Refining a nanobody against a bacterial acyl carrier protein

The nanobody covers a largely helical face of the acyl carrier protein, where a hydrophobic strip of isoleucines and a valine runs between charged residues, most of them acidic. In bacteria, proteins of this family hold growing acyl chains during biosynthesis.

Target sequence: MAENVEVEKEIVSIISEISGFEEEEITPDKNFFEDLEVDSIKAIEITVALEKKFKISVRDEDIPNITTIKQAVDLVNNLLNAKES

Starting nanobody sequence: QVQLQESGGGLVQAGGSLRLSCAASGSLSYIFLMGWYRQAPGKQRELVAAIFKHGGPQYANSVKGRFTISRDNAANTVYLQMNSLKPEDTAVYYCNVIFGRDDRHYNLYWGQGTQVTVSS

A model of the two together, with the target as the first chain:
Amino acid sequence: MAENVEVEKEIVSIISEISGFEEEEITPDKNFFEDLEVDSIKAIEITVALEKKFKISVRDEDIPNITTIKQAVDLVNNLLNAKES
Amino acid sequence: QVQLQESGGGLVQAGGSLRLSCAASGSLSYIFLMGWYRQAPGKQRELVAAIFKHGGPQYANSVKGRFTISRDNAANTVYLQMNSLKPEDTAVYYCNVIFGRDDRHYNLYWGQGTQVTVSS
């Protein structure tokens, strides 16, 4: 519970820093490209920042499929769960 | 070292077409992302199109339906076919590549740019 809230807050913080949008604008249904001006380069920057923050590795083939904030949160949580196994 | 060489820019009348090319050379490994950005006078550099090795293309809304990005992985070359050109497409067009994205790193390289001028 507390870890999930902390993970989402950390993800939103990273996205805010890279996109330039305020954290309150970054809600789960937002689309990275269409709503937050996160182009492919910024998407890579966000991915690398998440990898560093959470000590996870995101596969290159998964990156194009992550288009919303919820999908990014789900990805990070899934990778963290796999890491615990 | 990676070098990017753009070509295909120039002057064209509104409604015309141009095809840009960008060849990557040098100490190349796996190229993950290739793309095109543009910068008009007094404006910030903006995405035009990008194409992942493992995914479909991404286009700016302003160019969807008019521009097509493609890549030739054997030649490490990305293309931008620009149809139905408008004066607002006038800009310097820059190609970029990202490669070596592993161990929480990425390598981003930019070309020197090629001018596209669309006259009315």

Residues are numbered sequentially along each chain, not by an antibody scheme. Every structure and every shift in binding described here comes from computation, not experiment.

At the start, the nanobody's CDR1 lies against the target's Ser40, Ile44, Asp60 and Ile63, and CDR2 reaches Phe33, Ser40, Glu61 and Pro64. CDR3 stretches from the target's Ile41 to Lys55, with its Arg101 bridging to Glu51 and Asp60, while the framework covers Phe33, Asp39 and Ile41. Each trial makes its swaps in the nanobody and is compared with the parent sequence, the best design up to that point.

Trial 1, Phe52→Trp + Gly100→Arg, comes out ahead in the prediction. In CDR2, the larger ring of Trp52 keeps the target's Ser40 and Pro64 and adds the hydrophobic Ile44 and Ile63. In CDR3, where glycine made no steady contact, Arg100 takes over from Arg101 the salt bridges to the target's Glu51 and Asp60 and a hydrogen bond to the Val58 backbone, and it also rests against Ile63. Wider hydrophobic coverage and a better placed arginine could each contribute. Both swaps enter the parent sequence.

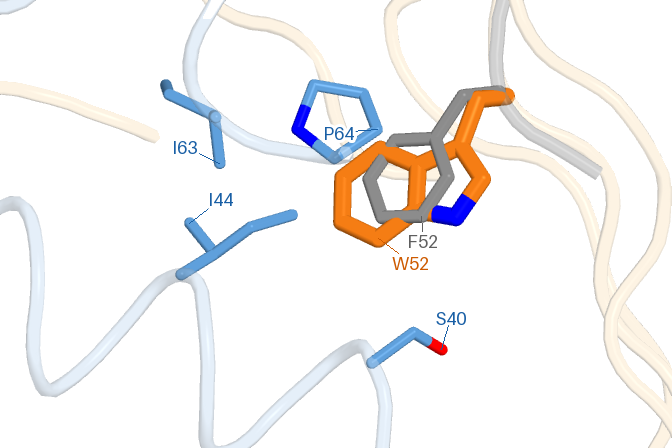
Phe52→Trp, with the old side chain in gray, the new one in orange, and the target's Ser40, Ile44, Ile63 and Pro64 in blue. Each close-up shows one of several predicted models, with close polar atoms joined by dashes; a bond that most other predictions lack is treated as absent in the text.

In trial 2, Tyr59→Met + Arg100→Lys is predicted to be severely damaging. CDR2 position 59 only grazes the target's Phe33 with either residue. Lys100 still pairs with the target's Asp60 but loses Glu51, the Val58 backbone and Ile63, and the nanobody's Arg104 loses contacts too. A single amino group probably cannot serve as many partners as arginine's broad guanidinium. Neither swap is kept.

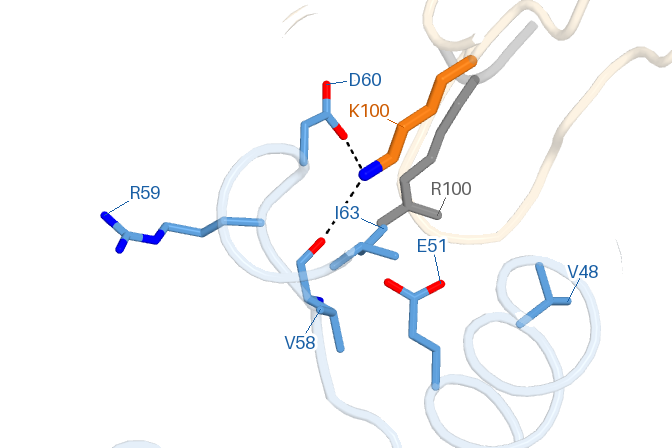
Arg100→Lys near the target's Glu51, Val58, Asp60 and Ile63.

Trial 3 tries Phe32→Asp + Gln58→Asn and falls behind in the prediction. In CDR1, Phe32 lay against the target's Ile44, Asp60 and Ile63. Aspartate gives up both isoleucines and puts a negative charge beside Asp60, which is likely to repel it. In CDR2, the shorter Asn58 no longer reaches the target's Phe33. The parent sequence stands.

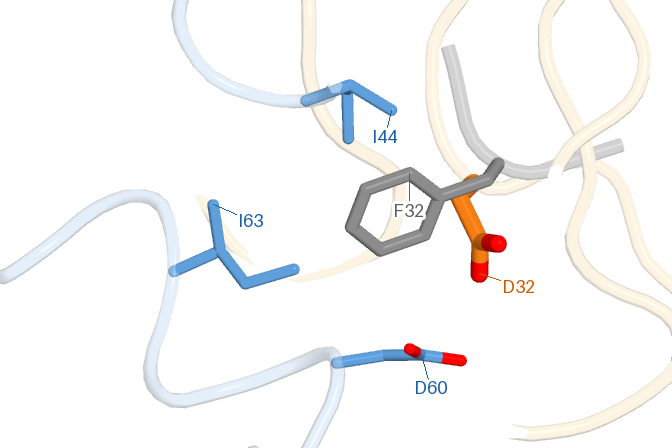
Phe32→Asp beside the target's Ile44, Asp60 and Ile63.

With Leu33→Tyr + Tyr106→Lys, trial 4 is far less likely to bind, by the model. Leu33 in CDR1 touched the target's Ser40 and Ile44, and Tyr106 in CDR3 covered Ile44, Glu45 and Val48. The variant cannot be placed reliably on the target, so its contacts are unknown. Crowding at 33 or the loss of a ring at 106 could be responsible, and both swaps are dropped.

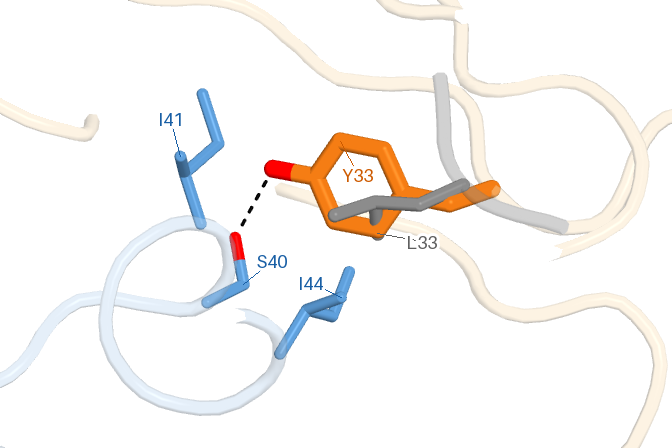
Leu33→Tyr with the target's Ser40, Ile41 and Ile44.

Trial 5, Ile98→Tyr + Leu108→Met, lands far behind in the prediction. Both original CDR3 side chains sat against the target's Ile41, and Ile98 also met Ile44. Again no dependable binding arrangement emerges. A tyrosine may be too bulky for the place isoleucine filled, though the methionine cannot be cleared of blame. The parent sequence is unchanged.

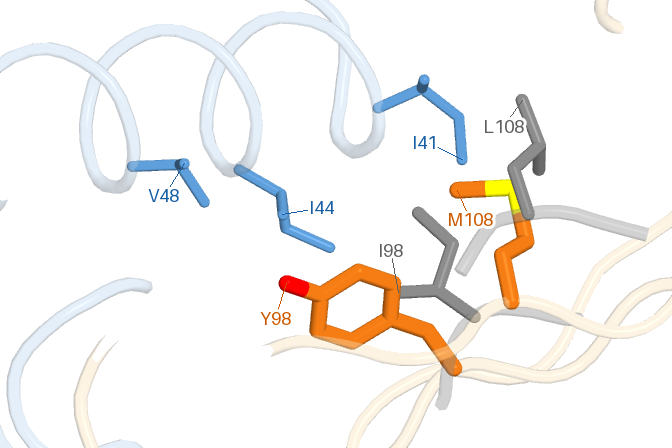
Ile98→Tyr + Leu108→Met with the target's Ile41, Ile44 and Val48.

The swaps of trial 6, Arg100→Asn + Arg104→Gln, are together predicted to be damaging. Asn100 makes no steady contact, and the nanobody's Arg101 returns to the target's Glu51, Asp60 and Val58, which may cushion the loss. Farther along CDR3, Arg104 lay along the target's Glu51, Lys52 and Lys55 and hydrogen-bonded to the backbone there, whereas glutamine retains only Lys52. Both arginines stay.

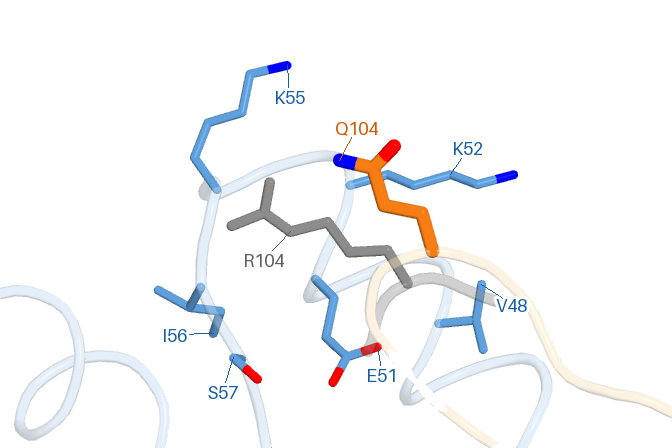
Arg104→Gln near the target's Glu51, Lys52, Lys55 and Ile56.

Trial 7 combines Tyr59→Met + Tyr106→Arg and comes out behind in the prediction. Met59 remains marginal to the interface. Arg106 leaves the tyrosine's place on the target's Ile44, Glu45 and Val48 and turns toward Glu51, Asp60 and the Val58 backbone, the partners of the nanobody's Arg100. Hydrophobic contacts from binder positions 32, 33 and 98 also slip. More charge at that site seems a poor trade for covering the helix, and the pair is discarded.

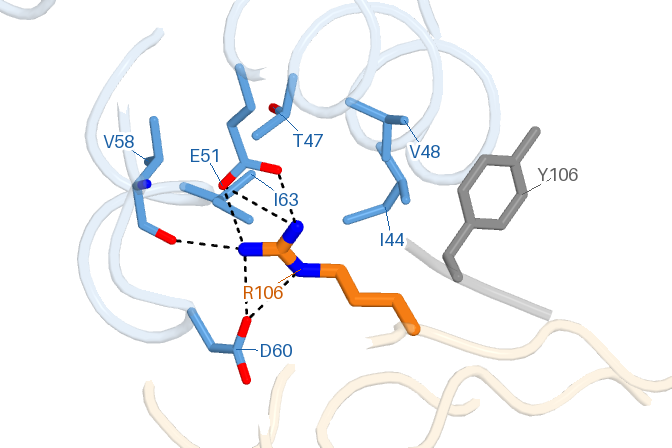
Tyr106→Arg among the target's Ile44, Val48, Glu51, Val58 and Asp60.

For trial 8, Arg104→Gly + Tyr106→Asn, the model makes binding much less likely. The swaps remove the long side chain that followed the target from Glu51 to Ile56 and the ring that covered Ile44 and Val48. No trustworthy complex is predicted, plausibly because CDR3 has lost so much of its contact surface. Neither swap goes forward.

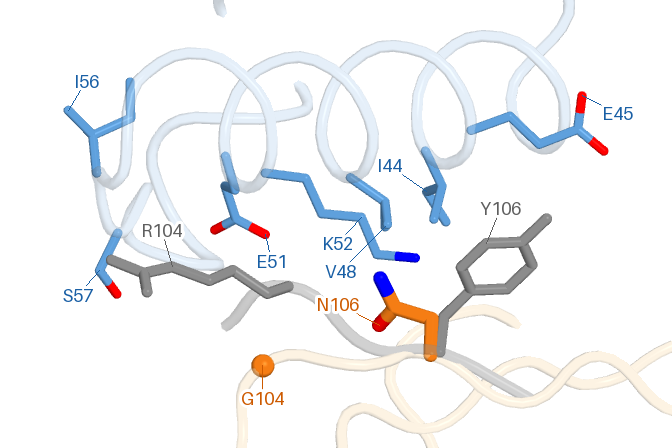
Arg104→Gly + Tyr106→Asn with the target's Ile44, Val48, Glu51, Lys52 and Ile56.

In trial 9, Ile98→Ala + Asp103→Glu trails the parent sequence in the prediction and is set aside. Alanine loses the target's Ile41 and only brushes Ile44. In CDR3, Glu103 preserves aspartate's hydrogen bond to the target's Ser57 and no longer holds its charge close to Glu51. That looks harmless, so the thinner hydrophobic contact is the likelier cause, especially as the nanobody's Phe32 and Arg100 also let go of Ile63.

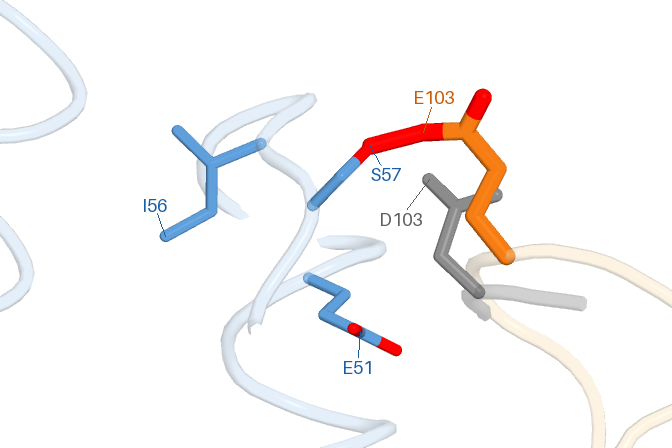
Asp103→Glu beside the target's Glu51, Ile56 and Ser57.

Trial 10, Gln58→Leu + Arg104→Asp, is less likely to bind, by the model. Leu58 meets the target's Phe33 as glutamine did. Asp104, however, makes only glancing contact with the target and forms none of arginine's backbone hydrogen bonds, while its neighbor Asp103 loses the target's Ser57. A short acid appears ill suited to a position that has to reach past Glu51. The parent sequence holds.

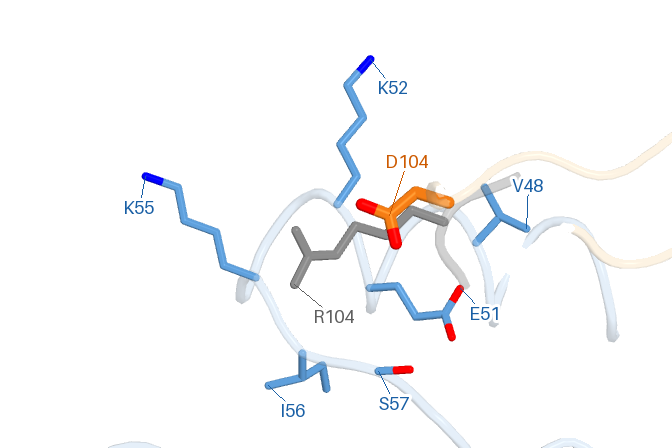
Arg104→Asp near the target's Val48, Glu51, Lys52 and Lys55.

Trial 11 makes the CDR1 swaps Phe32→Leu + Leu33→Val, which are predicted to be advantageous. Leu32 keeps the target's Ile44 and Asp60 but releases Ile63, and Val33 keeps Ser40 but releases Ile44. The nanobody's Arg100 also loses Ile63. Since contacts only disappear, they do not explain the gain, although smaller side chains might let the loop settle more easily. Both swaps are carried forward.

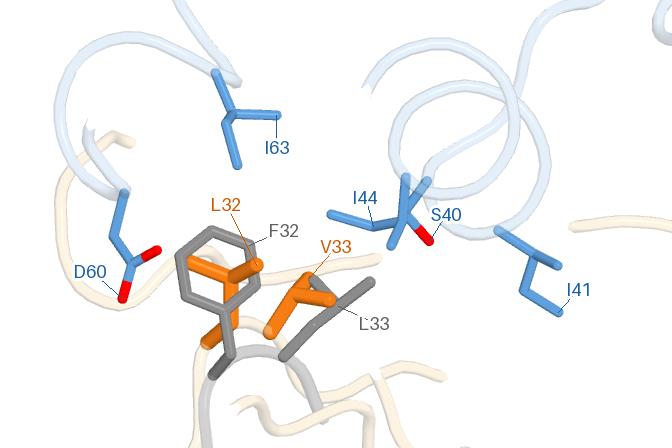
Phe32→Leu + Leu33→Val against the target's Ser40, Ile44, Asp60 and Ile63.

In trial 12, Leu32→Val + Asp103→Thr moves ahead in the prediction. Val32 touches only the target's Asp60. Thr103 maintains the hydrogen bond to the target's Ser57 and now rests against Glu51, where aspartate had brought two negative charges together. Relief of that repulsion is a reasonable explanation, but the smaller residue at 32 may share the credit. This variant becomes the parent sequence.

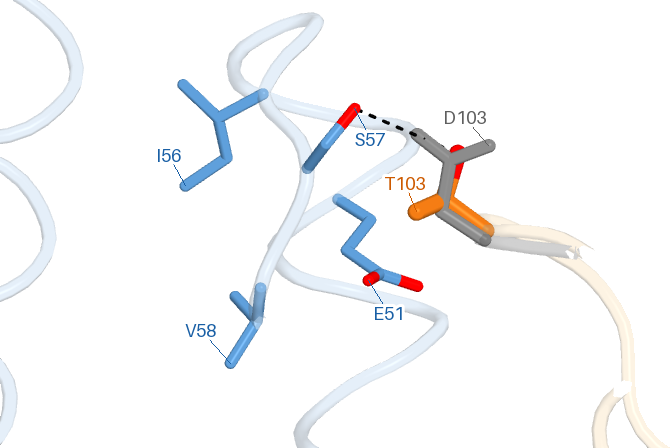
Asp103→Thr next to the target's Glu51 and Ser57.

Val32→Leu + Tyr106→Phe, in trial 13, is predicted to be damaging. Leu32 touches just the target's Asp60, so its extra size gains nothing. Without the hydroxyl, Phe106 keeps the target's Ile44 and Val48 but exchanges Glu45 for Ile63, and the nanobody's Arg104 loses Lys55. This trial alone cannot say which swap matters, and neither is retained.

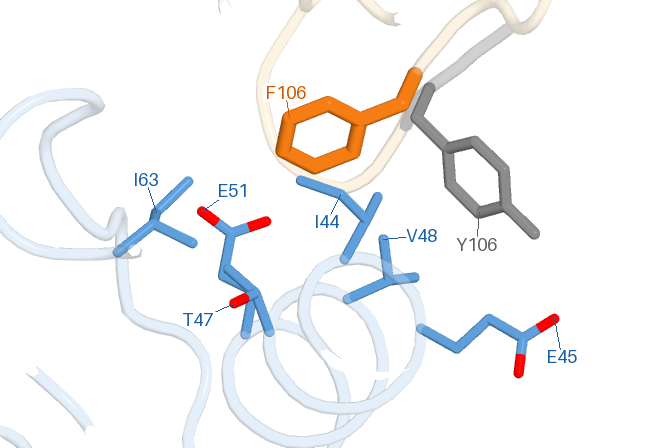
Tyr106→Phe among the target's Ile44, Glu45, Val48 and Ile63.

Trial 14, His105→Asp + Tyr106→Phe, is predicted to be tolerated, finishing about level with the parent sequence. CDR3 position 105 only skims the target, near Val48, with either residue. Phe106 here covers the target's Ile44, Glu45 and Val48 just as tyrosine does. The ring therefore seems to matter more than its hydroxyl, which turns suspicion for trial 13 toward Leu32. With no gain, the swaps are not adopted.

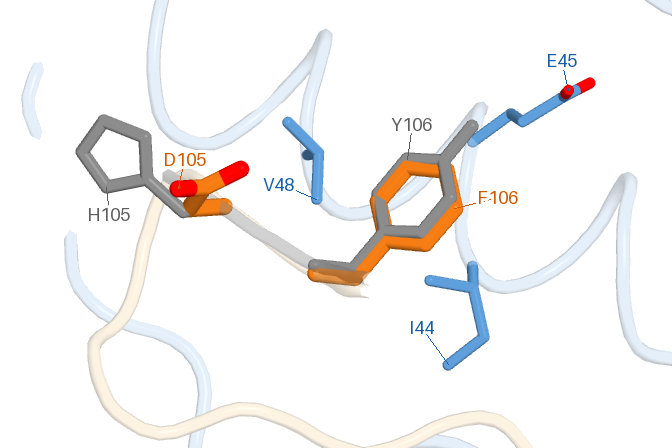
His105→Asp + Tyr106→Phe by the target's Ile44, Glu45 and Val48.

Trial 15 pairs Val32→Leu + Asp102→Pro and comes out behind in the prediction. Leu32 regains the target's Ile44, and CDR3 position 102 has no steady contact before or after. Yet the nanobody's Thr103 loses the target's Ser57, and Arg104 loses its backbone hydrogen bond with Glu51. Proline may bend the loop away from those partners, and the larger residue at 32 may cost something as well. Both are rejected.

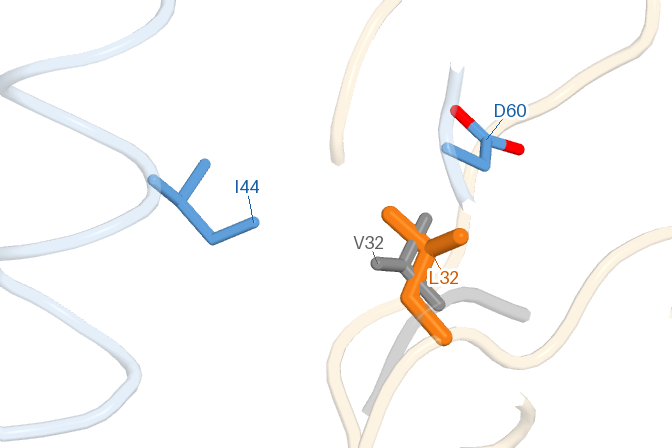
Val32→Leu beside the target's Ile44 and Asp60.

By the model, trial 16, Val32→Phe + Tyr106→Phe, is far less likely to bind. Phe106 keeps the tyrosine's contacts, while Phe32 adds the target's Ile44 and Ile63 to Asp60. The contacts do not account for the drop. Because Phe106 was tolerated in trial 14, bulk at 32 is the stronger suspect, even though it touches more of the target. The parent sequence remains as it was.

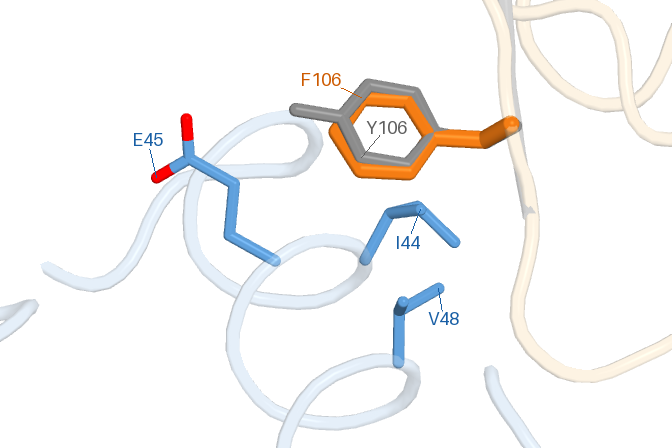
Tyr106→Phe over the target's Ile44, Glu45 and Val48.

In trial 17, Val33→Pro + Tyr59→Leu falls behind in the prediction. Pro33 keeps the target's Ser40 and adds Ile44, and Leu59 stays at the fringe of the target's Phe33. No lost contact explains the result. Proline could strain CDR1, or Tyr59 could support the nanobody's own structure, since each variant replacing it has fared worse. Neither swap is taken up.

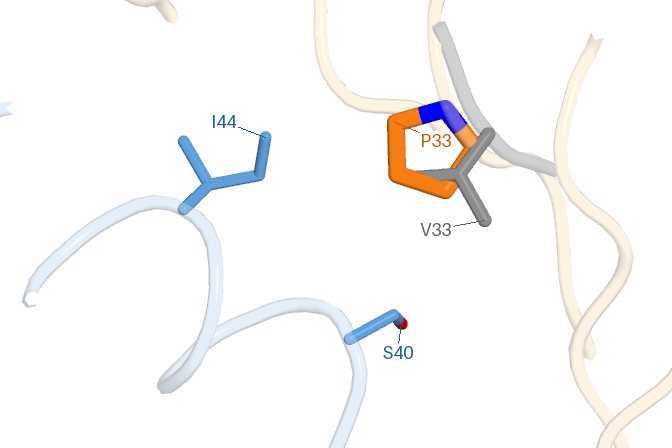
Val33→Pro near the target's Ser40 and Ile44.

Trial 18, Ile98→Leu + Leu108→Tyr, is predicted to be damaging. Leu98 holds the target's Ile41 but shifts from Ile44 to Ser40, and Tyr108 keeps Ile41 while adding a hydrogen bond to Glu45. The nanobody's Thr103 moves from the target's Ser57 toward Glu51 and Lys52, and Arg104 loses its backbone bond with Glu51. The new bonds apparently do not make up for a reseated CDR3, and the swaps are left out.

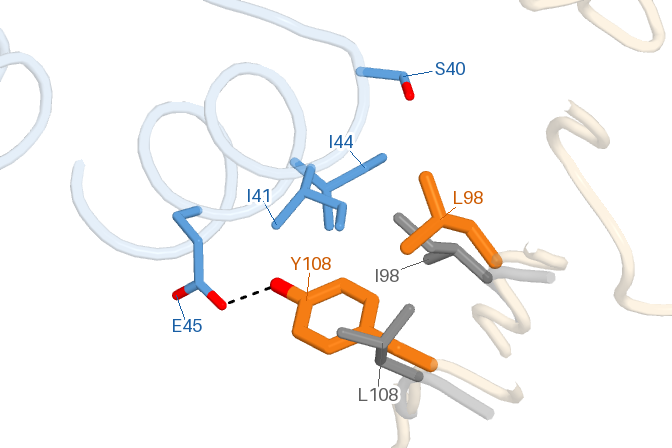
Ile98→Leu + Leu108→Tyr against the target's Ser40, Ile41, Ile44 and Glu45.

The best design overall is the one from trial 12, which differs from the start by Phe32→Val + Leu33→Val + Phe52→Trp + Gly100→Arg + Asp103→Thr. It comes out far ahead of the starting nanobody in the prediction, although its modelled interface is only moderately certain.

Final nanobody sequence: QVQLQESGGGLVQAGGSLRLSCAASGSLSYIVVMGWYRQAPGKQRELVAAIWKHGGPQYANSVKGRFTISRDNAANTVYLQMNSLKPEDTAVYYCNVIFRRDTRHYNLYWGQGTQVTVSS

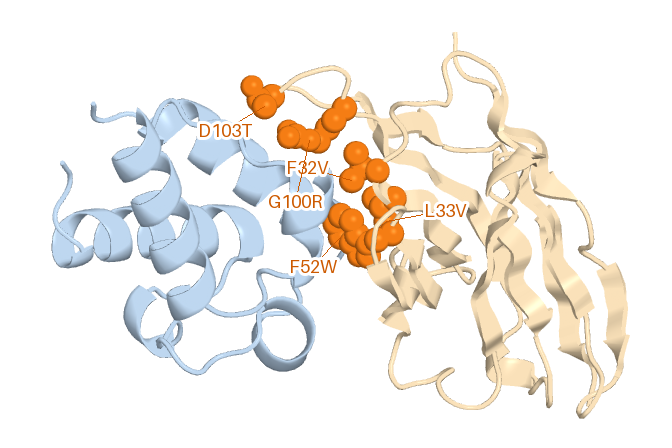
The whole final complex, with the target in pale blue, the nanobody in pale orange, and the side chains that differ from the start as orange spheres.

On this target, the predictions favor well-fitted hydrophobic cover for Ile41, Ile44, Val48, Ile63 and Pro64. The nanobody supplies it with tryptophan at 52, isoleucine at 98, an aromatic ring at 106 and leucine at 108. Its framework completes the footprint, with Tyr37, Leu47 and Trp110 around the target's Phe33, Asp39 and Ile41, and Lys64 paired with the target's Glu34. Along the polar edge, the predictions favor an arginine at binder position 100 to span the target's Glu51 and Asp60, a neutral hydrogen-bonding residue at 103 for Ser57, and a long arginine at 104 to reach the backbone around Lys55. At binder positions 32 and 33, compact valines are preferred even though they make fewer contacts.

The predictions argue against acids beside the target's Glu51 or Asp60, bulky rings at binder positions 32, 33 and 98, shortening the side chains at 98, 100 or 104, and giving up the ring at 106. Prolines at 33 or 102 and replacements for Tyr59 also appear only in variants that fall behind. Because the swaps always came in pairs, each of these preferences is an inference from the pattern across trials.